# Designing a minibinder for a bacterial anti-sigma factor antagonist

The target is a bacterial anti-sigma factor antagonist.

Target sequence: MKFKTETKNDVTVIRLEEERLDLHFASELKADLLVLAKIPQSKVLLDMAKVDYSDSSGLGAILFGIRQMRMSEGSLKLCNVRPRVLTLIKIAKLDNVIESFDDEEEALESFSARLD

Starting binder: SLEKLKKAYESLIDAYKEKEKLEEEAKKNGDEYTARELRGLLSLMRDTAEYLAEEIEEAERELQ

The two are predicted to dock like this:
């Protein structure tokens, strides 16, 4: 699974480089998110800008990551979710679970709302 | 809030039952592709329901 990782303001930004987030990549994504969830209060942002398609397995991996981060008092958020993926999120009723932002800077600010 | 979580859970259960009927119809009509896609969606919706149930239980414990 192709992705690029960088750190911004204590947020781990994972830039998915695959056009499809499906069954083929779901297990790898789960494993990567599980490693990050071992870090207490981990802040992870998935950049979905290049992901044009996902199936239920791909979204299942994201939900898995959200659950793991919550257990360690961290958080997993998304940004740049494209229309086809957003449609599946809504159909599966994950819009009440997944926190998603239109752009990266807005998402990054959401993790640091502690100045509030 | 606890009430928002319960409402989201109930909405999910209602949507799940609707999709379950569509999967049954697809199987009955021999539409294997649609049936397989709906089976994946139903599995994801079950996982989401489990997540919401866990949140609801945690929120209820915090009120005690």
């Amino acid at each position: 699974m192709k992705f690029k990782t960088e750190t911004k303001n204590d947020v781990t930004v994972i830039r998915l480089e695959e056009e499809r987030l499906d069954l083929h990549f779901a297990s790898e994504l789960k494993a990567d998110l599980l490693v990050l969830a071992k870090i207490p209060q981990s802040k992870v942002l998935l950049d979905m800008a290049k992901v044009d398609y996902s199936d239920s397995s791909g979204l299942g991996a994201i939900l898995f990551g959200i659950r793991q981060m919550r257990m360690s008092e961290g958080s997993l958020k998304l940004c740049n979710v494209r229309p086809r993926v957003l449609t599946l999120i809504k159909i599966a009723k994950l819009d009440n679970v997944i926190e998603s932002f239109d752009d990266e800077e807005e998402a990054l600010e959401s993790f640091s709302a502690r100045l509030d | 809030s606890l009430e928002k979580l319960k409402k989201a859970y109930e909405s999910l259960i209602d949507a799940y039952k609707e999709k379950e009927k569509l999967e049954e119809e697809a199987k009955k009509n021999g539409d294997e592709y649609t049936a397989r896609e709906l089976r994946g969606l139903l599995s994801l919706m079950r996982d989401t329901a489990e997540y919401l149930a866990e949140e609801i239980e945690e929120a209820e414990r915090e009120l005690q």

All structures and binding outcomes here are computed predictions, not laboratory measurements.

## Step 1: Alanine in place of Asp14, leucine in place of Glu55

Problem: What happens when each binder helix loses an acidic side chain?

Solution: The pair is predicted to boost binding and becomes the baseline. Leu55 gives up glutamate's salt bridge to target Arg70 but still rests against it, perhaps suiting arginine's hydrocarbon stem. Binder position 14 makes no lasting contact, though alanine may stabilize its helix.

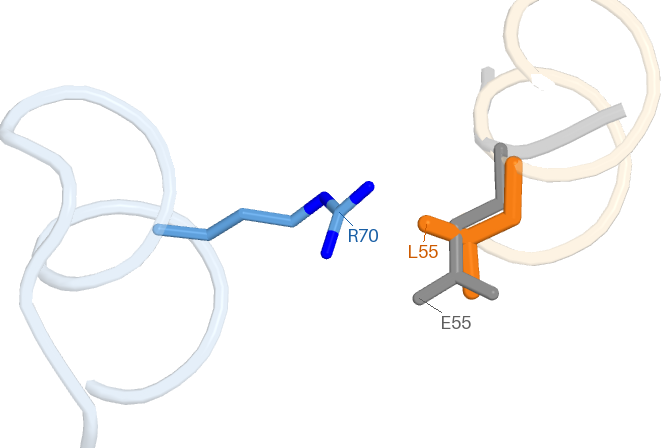
Leucine in place of Glu55 beside target Arg70, with the old side chain gray, the new orange and the target blue. Only one of the repeated predictions is pictured each time, with dashes for its possible hydrogen bonds; the text follows the consensus of the predictions, so the two can differ.

## Step 2: Leucine in place of Met45, methionine in place of Leu55

Problem: Can these hydrophobic residues on the binder's second helix trade places?

Solution: The swap is predicted to diminish binding, so the baseline stands. Leu45 keeps target Ala92 and adds Lys93, but Met55 only grazes target Arg70, a loss that may outweigh the gain.

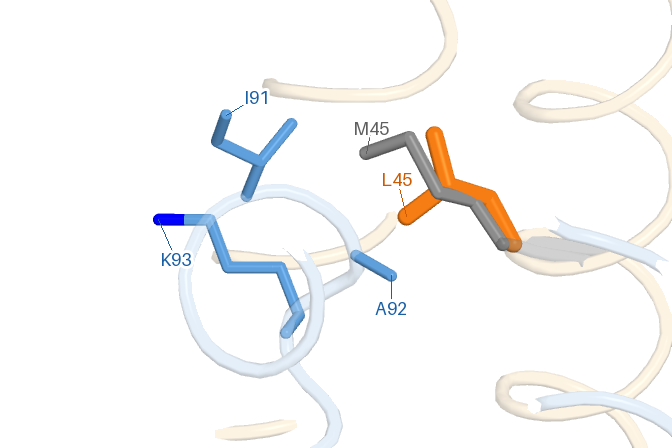
Leucine in place of Met45 near target Ile91, Ala92 and Lys93.

## Step 3: Serine in place of Ala8, methionine in place of Glu54

Problem: What if the first helix gains a hydroxyl and the second loses a charge?

Solution: Predicted binding holds level, and neither substitution stays. Ser8's side chain hydrogen-bonds to target Asn96. Possibly offsetting this, the binder loses Glu54's salt bridge to target Arg67 and Gly40's backbone hydrogen bond to target Ser56.

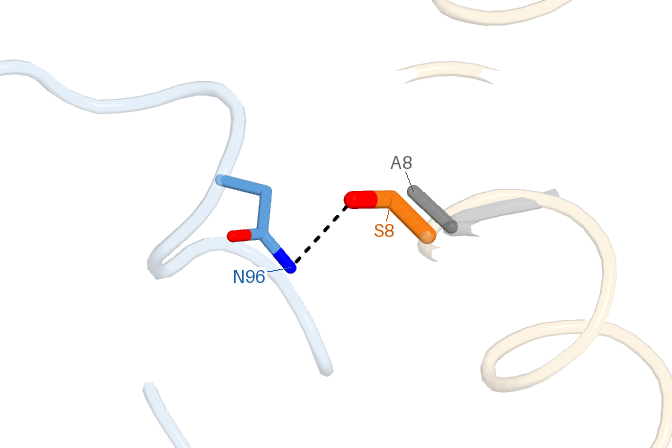
Serine in place of Ala8 beside target Asn96.

## Step 4: Glutamine in place of Lys19, valine in place of Leu41

Problem: How do a neutral amide and a shorter hydrophobic side chain fare?

Solution: Modelled binding is about the same, so the baseline remains. Binder position 19 brushes target Ile91 either way. Val41 loses leucine's packing against target Ile91 and Ala92, suggesting some tolerance here.

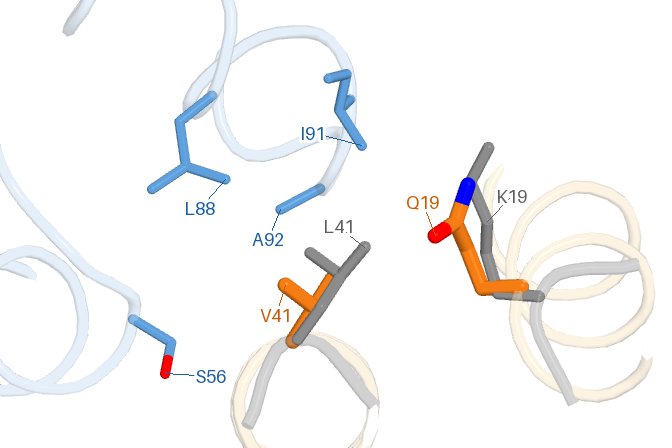
Valine in place of Leu41 and glutamine in place of Lys19, with target Ser56, Leu88, Ile91 and Ala92.

## Step 5: Serine in place of Leu12, isoleucine in place of Thr48

Problem: What if the first helix becomes more polar and the second more hydrophobic?

Solution: This is predicted to boost binding, and both substitutions join the baseline. Where Thr48 meets only target Leu94, Ile48 also reaches Leu63, Ala92 and Lys93, plausibly filling a largely nonpolar patch. Binder position 12 trades packing against target Lys93 for a hydrogen bond to Asn96. Binder Ala8 gains a backbone hydrogen bond to that asparagine, while binder Leu44 loses target Leu94. Neither substitution can be credited alone.

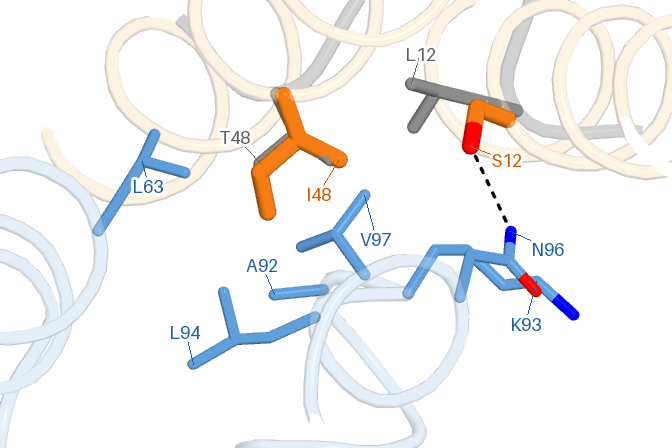
Isoleucine in place of Thr48 and serine in place of Leu12, with target Leu63, Lys93, Leu94 and Asn96.

## Step 6: Phenylalanine in place of Glu24, alanine in place of Gly40

Problem: Do an added ring and methyl group matter?

Solution: Predicted binding hardly moves, and the baseline stays. Binder position 24 has no stable target contact. Ala40 loses glycine's backbone hydrogen bond to target Ser56, apparently at little cost.

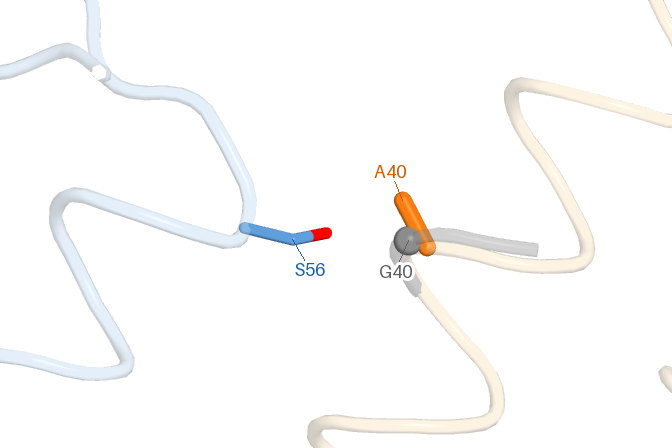
Alanine in place of Gly40 beside target Ser56.

## Step 7: Valine in place of Ala15, isoleucine in place of Lys19

Problem: How does the first helix take these branched side chains?

Solution: They are predicted to diminish binding sharply and are dropped. In the baseline, Ala15 lies against target Lys93 and Lys19 skims target Ile91. The variant cannot be placed reliably, so crowding, or helix weakening by beta-branched residues, is only a guess.

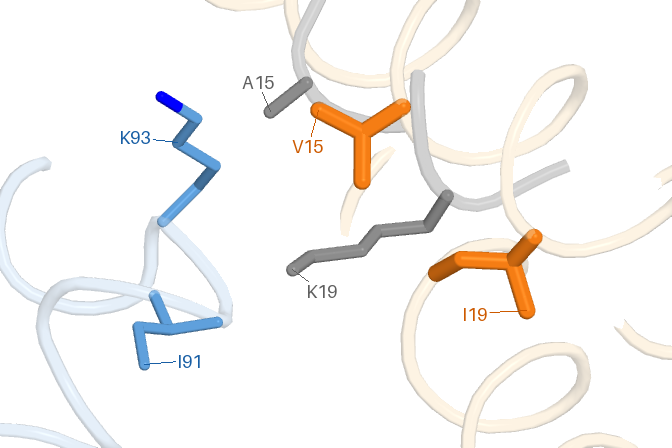
Valine in place of Ala15 and isoleucine in place of Lys19, with target Ile91 and Lys93.

## Step 8: Aspartate in place of Glu10, alanine in place of Gly40

Problem: What if binder Ala40 comes with a shorter acid on the first helix?

Solution: Expected binding is essentially unchanged, and neither is kept. Binder position 10 engages nothing steadily on the target, and the hydrogen bond to target Ser56 again disappears.

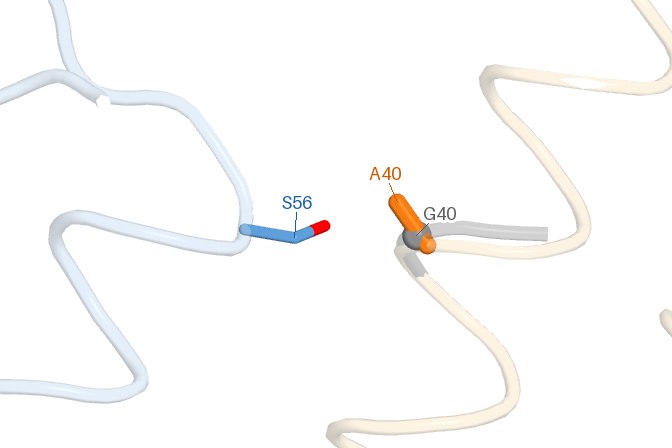
Alanine in place of Gly40 near target Ser56.

## Step 9: Arginine in place of Lys4, alanine in place of Gly40

Problem: How does Ala40 fare with arginine near the binder's amino terminus?

Solution: The prediction is similar, leaving the baseline intact. Arg4 gains only a glancing contact with target Asn96, and Ala40 merely brushes target Ser56.

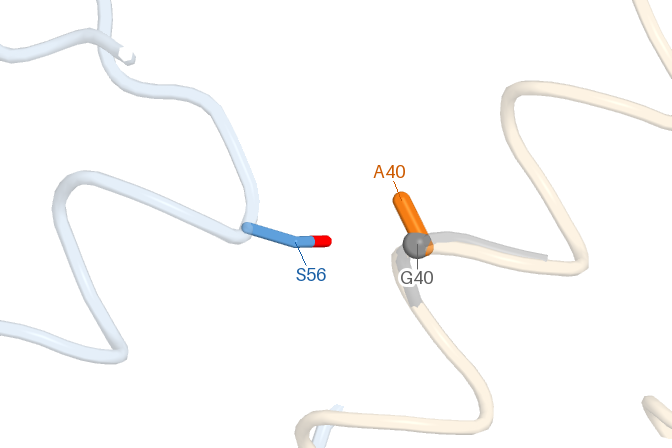
Alanine in place of Gly40, with target Ser56.

## Step 10: Alanine in place of Gly40, glycine in place of Ser43

Problem: What does moving glycine one turn along the second helix do?

Solution: It leaves predicted binding roughly level and is not adopted. Binder position 43 has no lasting contact. The bond to target Ser56 goes, while binder Ile48 picks up target Val97.

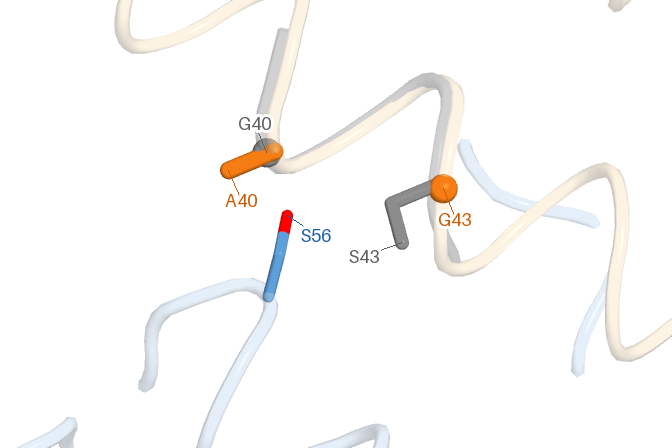
Alanine in place of Gly40 and glycine in place of Ser43, near target Ser56.

## Step 11: Threonine in place of Leu41, arginine in place of Leu44

Problem: How do polar side chains suit these second-helix positions?

Solution: The pair is predicted to greatly diminish binding and is discarded. Baseline Leu41 covers target Ile91 and Ala92, while binder Leu44 covers target Ser56, Leu59 and Ala92. No dependable pose emerges, but this mostly nonpolar surface probably accommodates a hydroxyl and a bulky charge poorly.

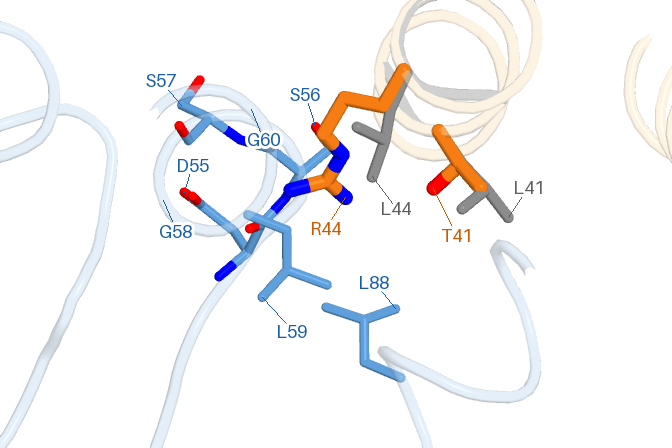
Arginine in place of Leu44 and threonine in place of Leu41, overlaid on the baseline pose near target Ser56, Leu59 and Leu88.

## Step 12: Tryptophan in place of Glu23, glycine in place of Glu57

Problem: What follows when binder glutamates become the largest and smallest residues?

Solution: Computed binding barely shifts, and the baseline holds. Neither position steadily contacts the target before or after, which likely explains it.

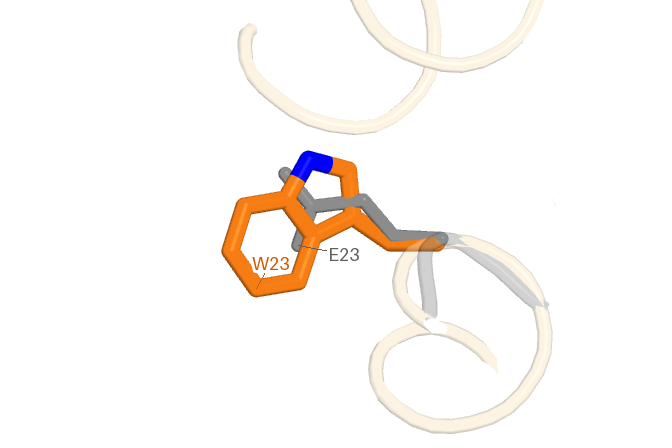
Tryptophan in place of Glu23, with no target residue close enough to draw.

## Step 13: Asparagine in place of Gly40, aspartate in place of Ile48

Problem: What do an amide and an acid do on the second helix?

Solution: They diminish predicted binding steeply, so neither stays. Baseline Gly40 bonds to target Ser56, and binder Ile48 nestles against the patch around target Leu63 and Leu94. The variant's placement is uncertain, though burying a charge there would probably be costly.

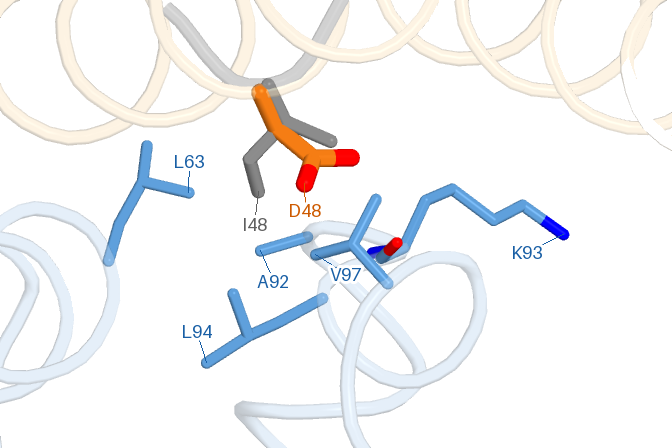
Aspartate in place of Ile48, overlaid on the baseline pose near target Leu63, Ala92 and Leu94.

## Step 14: Arginine in place of Lys19, glutamate in place of Asp47

Problem: Do longer side chains with the same charges make a difference?

Solution: Little change in binding is predicted, and the baseline continues. As before, binder position 19 grazes target Ile91, and position 47 grazes target Leu63 and Arg67. Losing binder Gly40's bond to target Ser56 and Leu41's contact with target Ile91 seems tolerable.

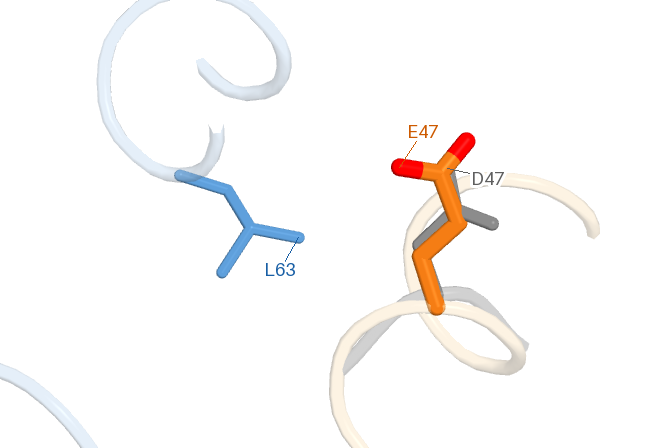
Glutamate in place of Asp47 near target Leu63.

## Step 15: Threonine in place of Leu44, phenylalanine in place of Ile48

Problem: What if one second-helix residue shrinks while another grows?

Solution: The combination is expected to diminish binding severely and is set aside. Thr44 hydrogen-bonds to target Ser56's backbone and keeps Leu59, while Phe48 gains target Val97, but both lose target Ala92. Hydrogen bonds from binder Ala8, Ser11 and Ser12 to target Asn96 and Lys93 also vanish, suggesting the first helix is displaced.

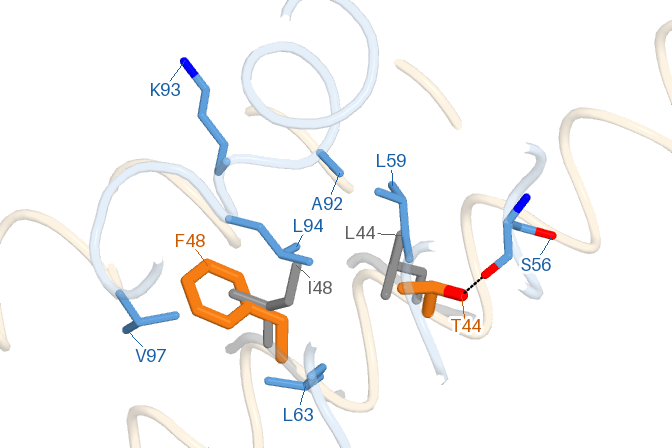
Phenylalanine in place of Ile48 and threonine in place of Leu44, with target Ser56, Leu59, Ala92 and Val97.

## Step 16: Glutamine in place of Glu54, phenylalanine in place of Leu55

Problem: How do an amide and a ring fare late in the second helix?

Solution: Together they are predicted to diminish binding greatly, and the baseline is retained. There, Glu54 pairs with target Arg67 and Leu55 leans on target Arg70. Without a trustworthy pose the cause is unclear, although step 3 tolerates losing that salt bridge, which casts suspicion on the ring.

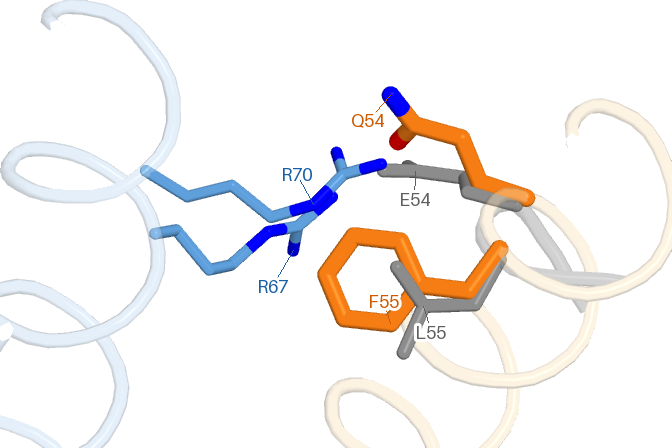
Phenylalanine in place of Leu55 and glutamine in place of Glu54, overlaid on the baseline pose beside target Arg67 and Arg70.

## What the target wants

The best design comes from step 5, carries Ser12, Ala14, Ile48 and Leu55, and is predicted to bind far better than the start.

Final binder: SLEKLKKAYESSIAAYKEKEKLEEEAKKNGDEYTARELRGLLSLMRDIAEYLAELIEEAERELQ

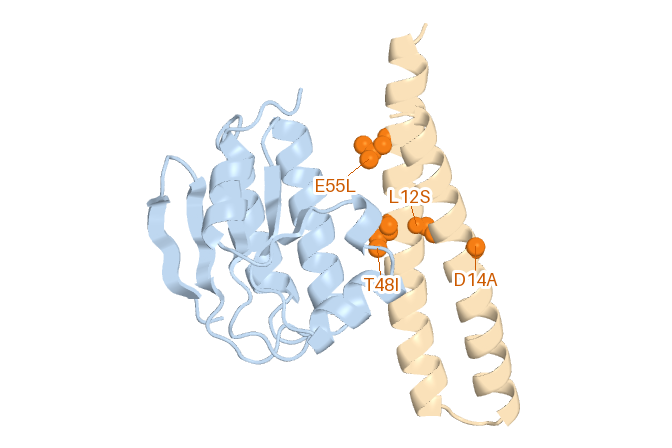
The final complex, with the target pale blue, the binder pale orange and changed side chains as orange spheres.

The predictions favor aliphatic side chains at binder positions 41, 44 and 48, against target Leu59, Leu63, Ile91, Ala92 and Leu94. Binder Met45, Tyr51 and Leu52 extend that packing, and Leu55 meets target Arg70. On the first helix, they favor small residues facing target Lys93 and Asn96: alanine at 8 and 15, serine at 11 and 12. Binder Glu54 and Glu58 form salt bridges with target Arg67 and Arg70, though the former appears dispensable.

The predictions disfavor polar residues at binder position 44, charge or a ring at 48, a ring at 55, and beta-branching at 15 and 19 together. Each warning rests on paired substitutions, so individual blame remains an inference.